Engineer: The target is a DUF2147 domain-containing protein from Bacteroidota.

Target sequence: MIKLQRHNSKLFLLIILFFSGVNSFSQSTGDEIIGTWWNQEKDGQIEIYKSGSTYSGKLIWMKNQNDPVTGKLLLDKKNPNEKLRGKPLLNSNLMYGFIFIREDKEWSDGKIYDGRKGKTYKCIIKLNADSTIKVTGYIGASWMGLGETSIWTRKNN

Starting binder: SVEEGLQTLREYVEAMKAIVPYVRKAHANGEMSSEAIEELIATLKKIMAGKAQSVVKERKDSGDPSGADEFHDQLTEILDQADEVVEQLEEIAA

Backbone model:
Amino acid sequence: MIKLQRHNSKLFLLIILFFSGVNSFSQSTGDEIIGTWWNQEKDGQIEIYKSGSTYSGKLIWMKNQNDPVTGKLLLDKKNPNEKLRGKPLLNSNLMYGFIFIREDKEWSDGKIYDGRKGKTYKCIIKLNADSTIKVTGYIGASWMGLGETSIWTRKNN
Amino acid sequence: SVEEGLQTLREYVEAMKAIVPYVRKAHANGEMSSEAIEELIATLKKIMAGKAQSVVKERKDSGDPSGADEFHDQLTEILDQADEVVEQLEEIAA
């Protein structure tokens, strides 16, 4: 009686652990890129966050924040919108519109703004196995080979 | 020249646009398979990418910084149109 009950309990527990193990695989939701990232050159930190159904990025730190001529924060002087040229580059939302595509494990249809040139590029983000992200900015379409890739690393606390 | 390169890109994109209705009709009539359309797309992509890369290289080699914003805007418009045509052809083959 007790042997049979304990045997059945062990078998039931093994079945639960088996199904739990099968169902415990991580499903990507796109939120894996949320957080603070060092750019490749380590001269900027970008905070990636979710805004509605898309992902965005804000420049939360810059190595050289101040204009050496004025002594004040560097401004977005090259922005094609003249009304924005008086705003600081620090805390600007330089990345926006990224949509997570689960099948490809990529964040696509996004844009990235380069304040040094005043130019916006199409952008794709991919998550690497080592938990770095591959950030590719391009013009036209990706198949045209007119893109540049940089590797961003997560800033750990 | 860079201007001649941009014009060549525009003409190539216009040629790509012009073949779309013929490809659509040929596919609908069973005269052109999806596989044949995919081969056409691959060829068009290779040529377009090569021409676009050549124009970018010629612009860089010129060393002329003037008109950089206009060049970027014109090139981007041409490349976006080319990608749109490729998307249309991919839809036909799907």
């Amino acid at each position: 009686m007790i042997k049979l009950q304990r045997h059945n309990s062990k078998l039931f527990l093994l079945i639960i652990l088996f199904f739990s193990g099968v169902n415990s695989f991580s499903q990507s939701t796109g939120d894996e890129i949320i957080g603070t990232w060092w750019n490749q050159e380590k001269d900027g930190q970008i905070e990636i966050y979710k805004s509605g159904s898309t992902y965005s990025g804000k420049l939360i730190w810059m190595k050289n924040q101040n204009d050496p001529v004025t002594g004040k924060l560097l401004l977005d002087k090259k922005n094609p919108n003249e009304k924005l040229r008086g705003k600081p580059l620090l805390n600007s939302n330089l990345m926006y519109g990224f949509i997570f595509i689960r099948e490809d494990k990529e964040w696509s249809d996004g844009k990235i703004y380069d304040g040094r040139k005043g130019k916006t590029y199409k952008c794709i983000i991919k998550l690497n196995a080592d938990s770095t992200i591959k950030v590719t900015g391009y013009i036209g379409a990706s198949w045209m080979g007119l893109g540049e890739t940089s590797i961003w690393t997560r800033k750990n606390n | 020249s860079v201007e001649e390169g941009l014009q060549t890109l525009r003409e190539y994109v216009e040629a790509m646009k012009a073949i779309v209705p013929y490809v659509r009709k040929a596919h609908a009539n069973g005269e052109m398979s999806s596989e044949a359309i995919e081969e056409l797309i691959a060829t068009l992509k290779k040529i377009m990418a090569g021409k676009a890369q050549s124009v970018v290289k010629e612009r860089k080699d010129s060393g002329d910084p003037s008109g950089a914003d206009e060049f970027h805007d014109q090139l981007t418009e041409i490349l976006d149109q080319a990608d749109e045509v490729v998307e249309q052809l991919e839809e036909i083959a799907a």

Analyst: Every structure and binding effect discussed here is computed rather than measured.

Engineer: Does the binder mutant Lys45Val+Thr76Asn+Leu79Tyr bind better or worse than the starting baseline?

Analyst: Far worse, by prediction. Binder Lys45 lies against target Trp143, Thr76 grazes target Ile139, and Leu79 rests on target Ile139, Gly140 and Met144. Tyrosine may crowd that patch, but the mutant has no reliable placement to check.

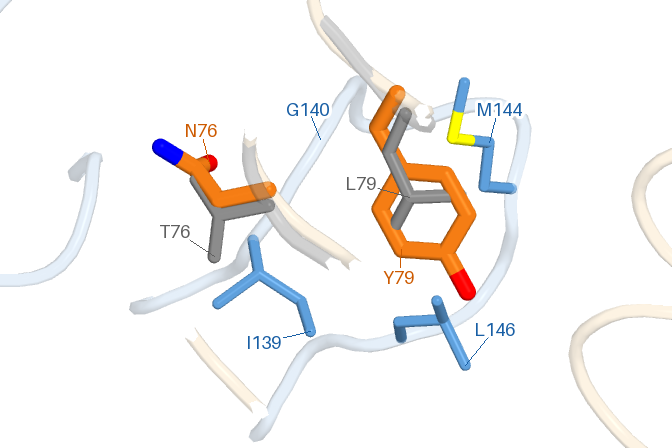
Leu79Tyr and Thr76Asn overlaid on the baseline pose near target Ile139 and Met144, with old side chains gray, new ones orange and target residues blue. Throughout, dashed lines are the polar contacts of just the one model drawn; a bond that most other predictions lack is treated as absent in the text.

Engineer: Which describes Ala52Thr+Gln53Lys, a stronger binder or a weaker one?

Analyst: A much weaker one, as modelled. Binder Ala52 brushes target Leu146, and Gln53 hydrogen-bonds to the backbone of target Met144. Lysine may not reproduce that bond, though the new arrangement is uncertain.

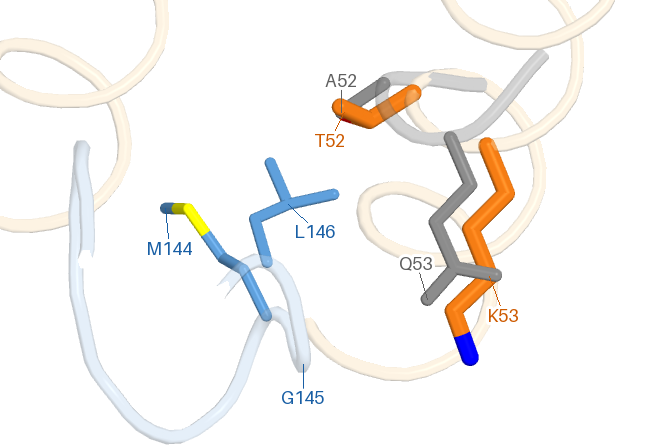
Gln53Lys and Ala52Thr beside target Met144, Gly145 and Leu146.

Engineer: Would ordering Leu75Glu+Asp80Asn give me a better binder?

Analyst: No, a predicted equivalent, so the baseline stays. Position 75 loses target Ile139, and position 80 trades its salt bridge with target Lys122 for a hydrogen bond. A new salt bridge between binder Lys60 and target Glu148 may compensate.

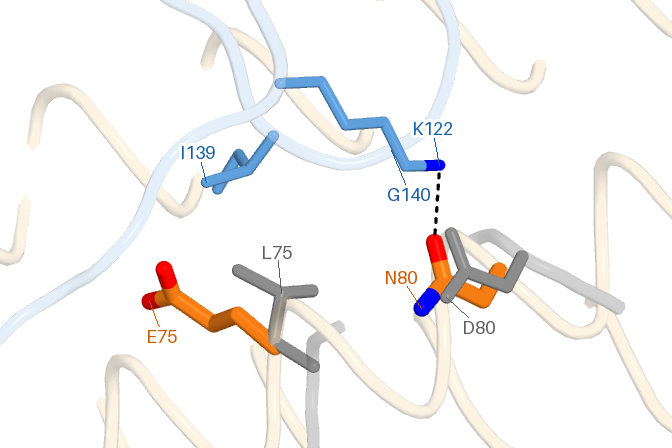
Asp80Asn and Leu75Glu near target Lys122 and Ile139.

Engineer: What happens if I introduce Ala49Gln+Leu75Ala+Ala82Phe?

Analyst: Predicted binding decreases sharply. Binder Ala49 sits against target Met144 and Ala82 skims it, so larger residues may not fit. Shortening Leu75 could also cost its contact with target Ile139. No trustworthy complex emerges to separate these possibilities.

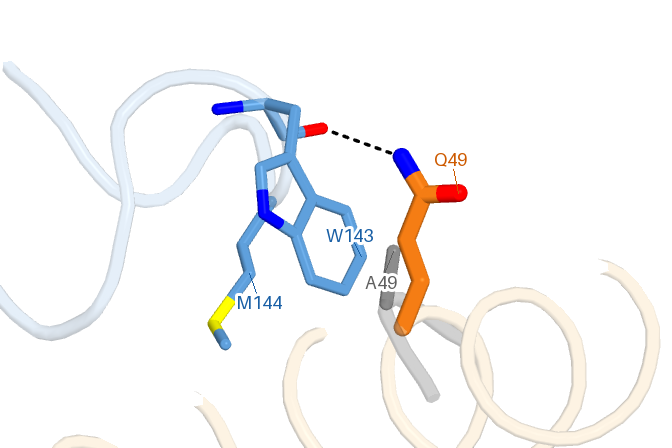
Ala49Gln beside target Trp143 and Met144.

Engineer: Does Ala49Leu+Gln53Thr weaken or strengthen binding?

Analyst: It is expected to weaken it greatly, and the binder's position is unresolved. Leucine may be too bulky against target Met144, while threonine may be too short for Gln53's backbone hydrogen bond.

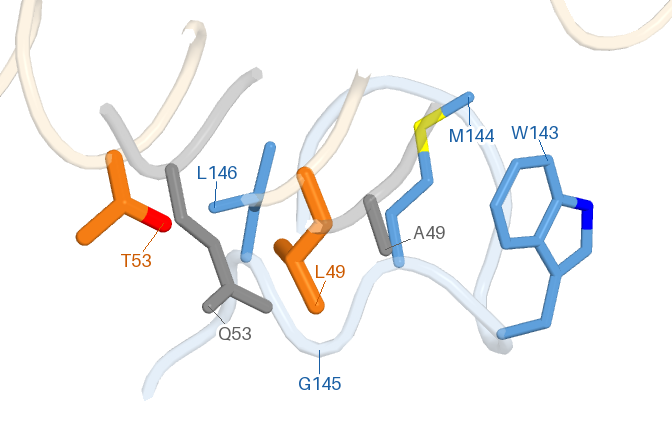
Ala49Leu and Gln53Thr near target Met144 and Leu146.

Engineer: Would you call Leu75Ile+Thr76Val stronger or weaker?

Analyst: Stronger in the prediction, and it becomes the baseline. Ile75 only grazes target Ile139, but Val76 now settles against it. Swapping threonine's hydroxyl for a methyl plausibly suits this nonpolar neighbor, though the substitutions aren't tested apart.

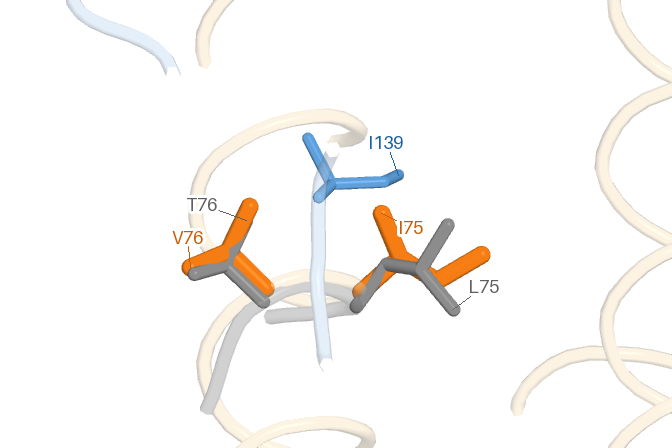
Leu75Ile and Thr76Val beside target Ile139.

Engineer: Does Asp80Gly+Val86Leu bind better or worse than that baseline?

Analyst: Far worse, as computed. Leu86 meets target Trp143 as valine does, but Gly80 gives up the salt bridge to target Lys122. Glycine's flexibility may also destabilize the binder's third helix.

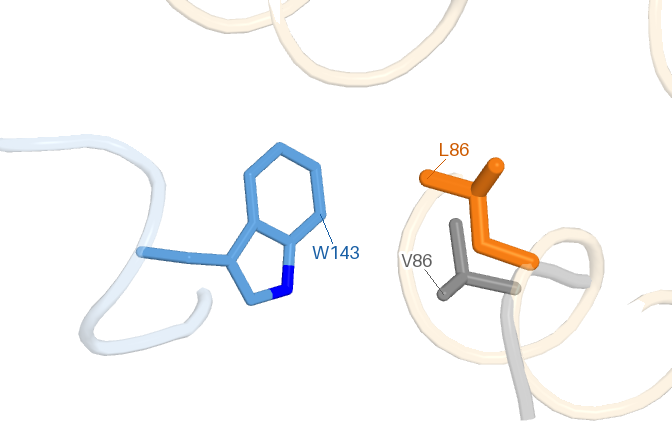
Val86Leu beside target Trp143.

Engineer: Is His72Phe+Asp83Glu+Val85His a stronger binder or a weaker one?

Analyst: A stronger one by prediction, so all three substitutions enter the baseline. Phe72 keeps histidine's contacts with target Lys119 and Tyr121 and adds Ile139, which suits a nonpolar ring. The longer Glu83 stays against target Ala141, exchanging a hydrogen bond to Trp143 for a salt bridge with Lys122. Position 85 makes no lasting target contact either way. Positions 72 and 83 are the likelier contributors.

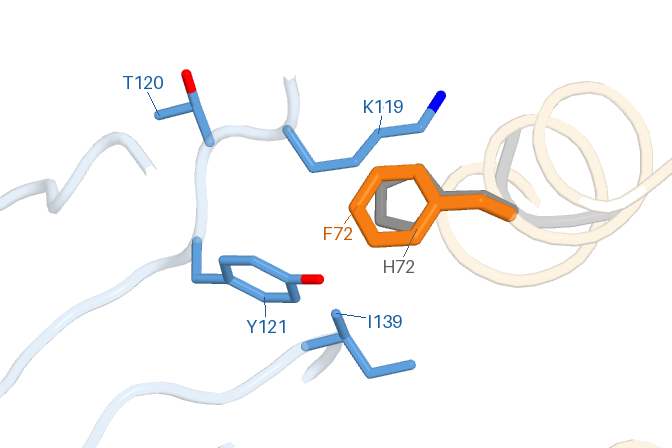
His72Phe near target Lys119, Tyr121 and Ile139.

Engineer: Would Asp73Ser+Asp80Asn+Val86Ile give me a better binder?

Analyst: No, a worse one in the model. Ser73 drops a salt bridge to target Lys119, Asn80 keeps just a hydrogen bond to target Lys122, and Ile86 still meets target Trp143. Asp80Asn appeared earlier without a net penalty, so the cost may come from position 73 or from removing both charges together.

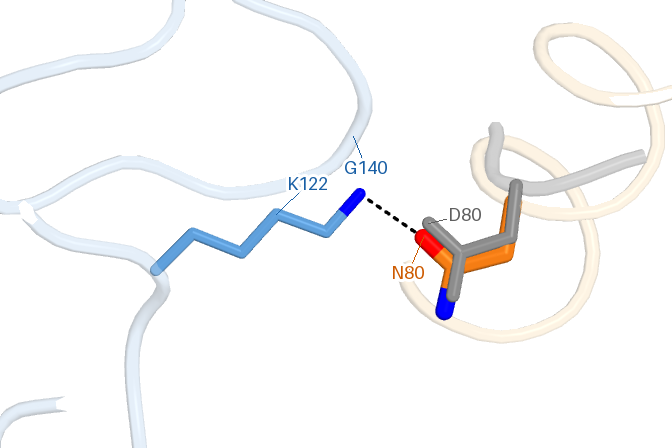
Asp80Asn near target Lys122 and Gly140.

Engineer: What happens with Ala52Leu+Leu79Ala+Glu83Asn?

Analyst: Computed binding decreases. Leu52 gains packing on target Met144 and Leu146, but binder Gln53 loses Leu146, and Ala79 no longer reaches target Ile139 or Gly140. Asn83 hydrogen-bonds to target Trp143 instead of pairing with Lys122. The losses seem to outweigh the gains.

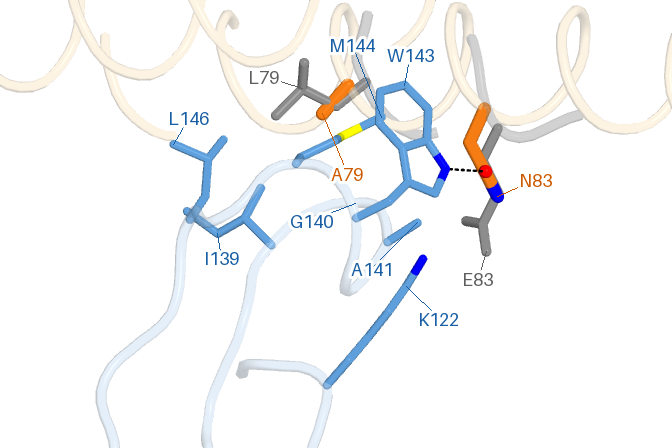
Glu83Asn and Leu79Ala near target Lys122, Ile139, Trp143 and Met144.

Engineer: Does Glu38Leu+Glu87Leu weaken or strengthen binding?

Analyst: Neither; predicted binding is about steady, and the baseline stays. These binder positions have no persistent target contact before or after, which fits the lack of effect.

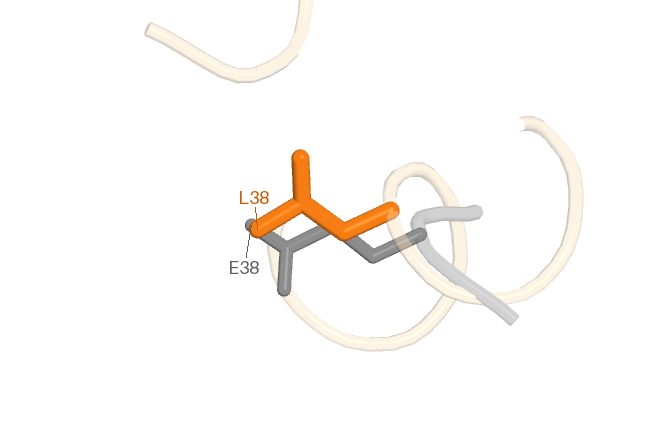
Glu38Leu, with no target residue close enough to draw.

Engineer: Would you call Lys45Ile+Met48Phe+Asp80Tyr stronger or weaker?

Analyst: Much weaker, as predicted. Positions 45 and 48 still meet target Trp143, Phe48 adds target Met144, and binder Leu79 picks up target Leu146. Tyr80, however, loses the salt bridge to target Lys122, and the extra packing apparently doesn't repay it. A rigid ring may also fit less well than methionine.

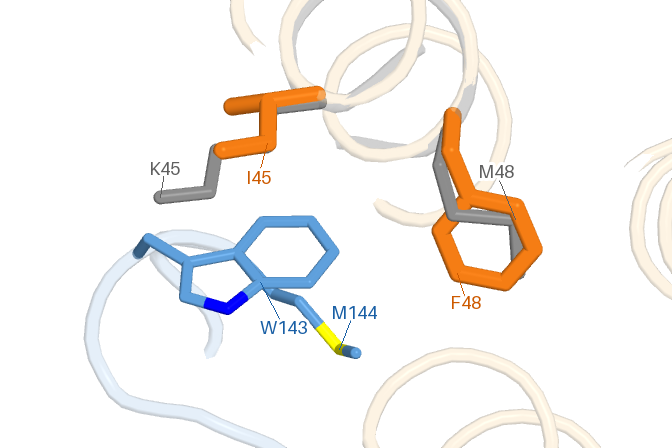
Met48Phe and Lys45Ile beside target Trp143 and Met144.

Engineer: Does Gln53Val+Leu79Tyr+Val86Trp bind better or worse?

Analyst: Predicted binding drops steeply, with no dependable pose. Valine's side chain cannot supply Gln53's hydrogen bond to target Met144, and large rings at 79 and 86 may crowd the target's Ile139 to Met144 stretch.

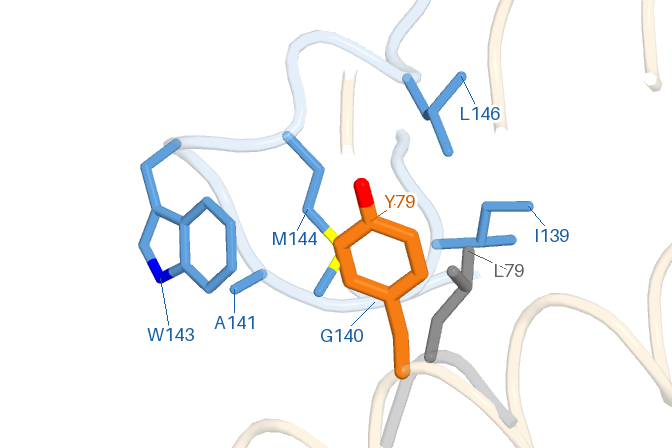
Leu79Tyr overlaid on the baseline pose near target Ile139, Gly140 and Met144.

Engineer: Is Lys45Arg+Met48His+Ile75Val a stronger binder or a weaker one?

Analyst: A far weaker one, computationally. Arg45 and His48 retain target Trp143, His48 adds target Met144, and Val75 still grazes target Ile139. These contacts don't explain the drop, although polar histidine may suit that greasy surface poorly.

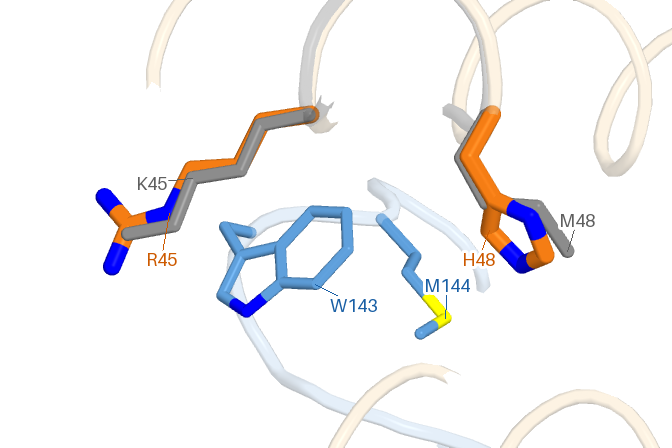
Met48His and Lys45Arg beside target Trp143 and Met144.

Engineer: Would Phe72His+Leu79Ala give me a better binder?

Analyst: No, it is predicted to be much worse. Both positions lose target Ile139, and Ala79 also loses Gly140. Binder Ala52, Gln53 and Ile75 gain packing on target Leu146, Gly145 and Ile139 respectively, but that apparently cannot replace the larger nonpolar side chains.

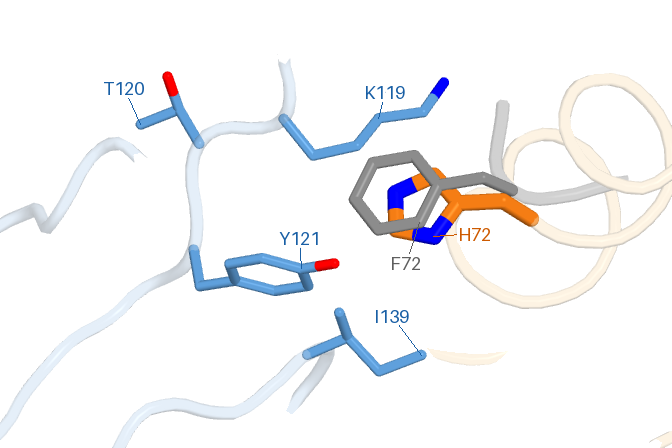
Phe72His near target Lys119, Tyr121 and Ile139.

Engineer: What happens if I introduce Ala52Arg+Ile75Val?

Analyst: Modelled binding decreases heavily, and the docking becomes uncertain. The original residues only brush target Leu146 and Ile139. Arginine's charge may be unwelcome beside Leu146, but Ile75Val appears in another large drop, so it could share the blame.

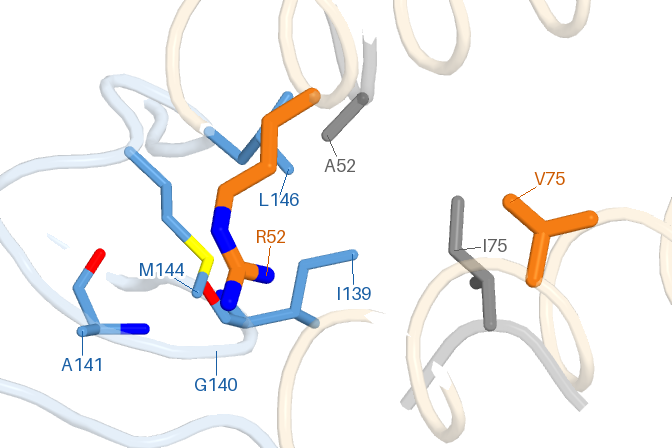
Ile75Val and Ala52Arg overlaid on the baseline pose near target Ile139 and Leu146.

Engineer: Does Lys45Val+Val76Asn+Glu83Asn weaken or strengthen binding?

Analyst: It weakens it greatly in the prediction. Val45 still meets target Trp143. Asn76 stays on target Ile139 but puts a polar amide against hydrocarbon, and Asn83 again swaps the Lys122 salt bridge for a hydrogen bond to Trp143. Any of these could contribute.

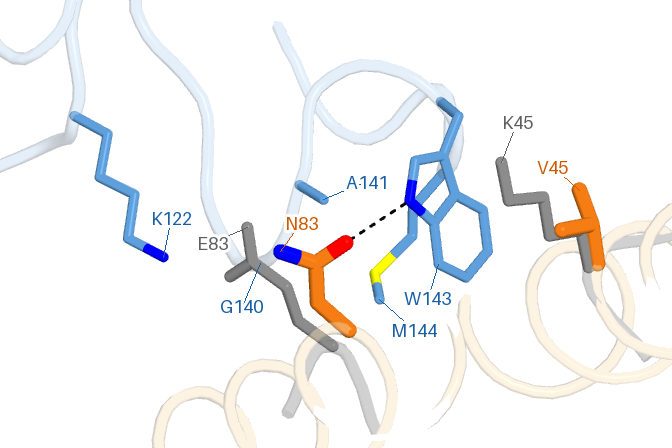
Glu83Asn and Lys45Val near target Lys122, Ala141 and Trp143.

Engineer: Which design comes out best overall?

Analyst: The one carrying His72Phe+Leu75Ile+Thr76Val+Asp83Glu+Val85His. It is predicted to bind far better than the start, with a confidently modelled interface.

Final binder: SVEEGLQTLREYVEAMKAIVPYVRKAHANGEMSSEAIEELIATLKKIMAGKAQSVVKERKDSGDPSGADEFFDQIVEILDQAEEHVEQLEEIAA

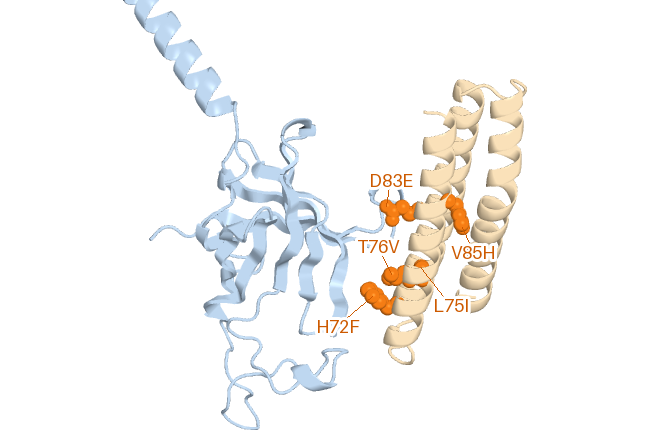
The final complex, with the target pale blue, the binder pale orange and side chains that differ from the start as orange spheres.

Engineer: What does this target want from a binder?

Analyst: The predictions favor nonpolar packing supported by acidic side chains, though combined substitutions leave individual contributions uncertain. Binder Phe72, Val76 and Leu79 cover target Ile139. Binder Lys45, Met48 and Val86 surround target Trp143, small Ala49 fits against Met144, and Val56 meets Leu146. Binder Gln53 supplies an amide for the Met144 backbone. On the charged side, binder Asp69 and Asp73 pair with target Lys119, while Asp80 and Glu83 pair with Lys122.

The predictions disfavor mutants that enlarge Ala49, replace Gln53, change Leu79 to alanine or tyrosine, put polar residues at 72 or 76, or abandon position 80's interaction with target Lys122. Extra contacts alone don't ensure better predicted binding when that packing or charge pairing is lost.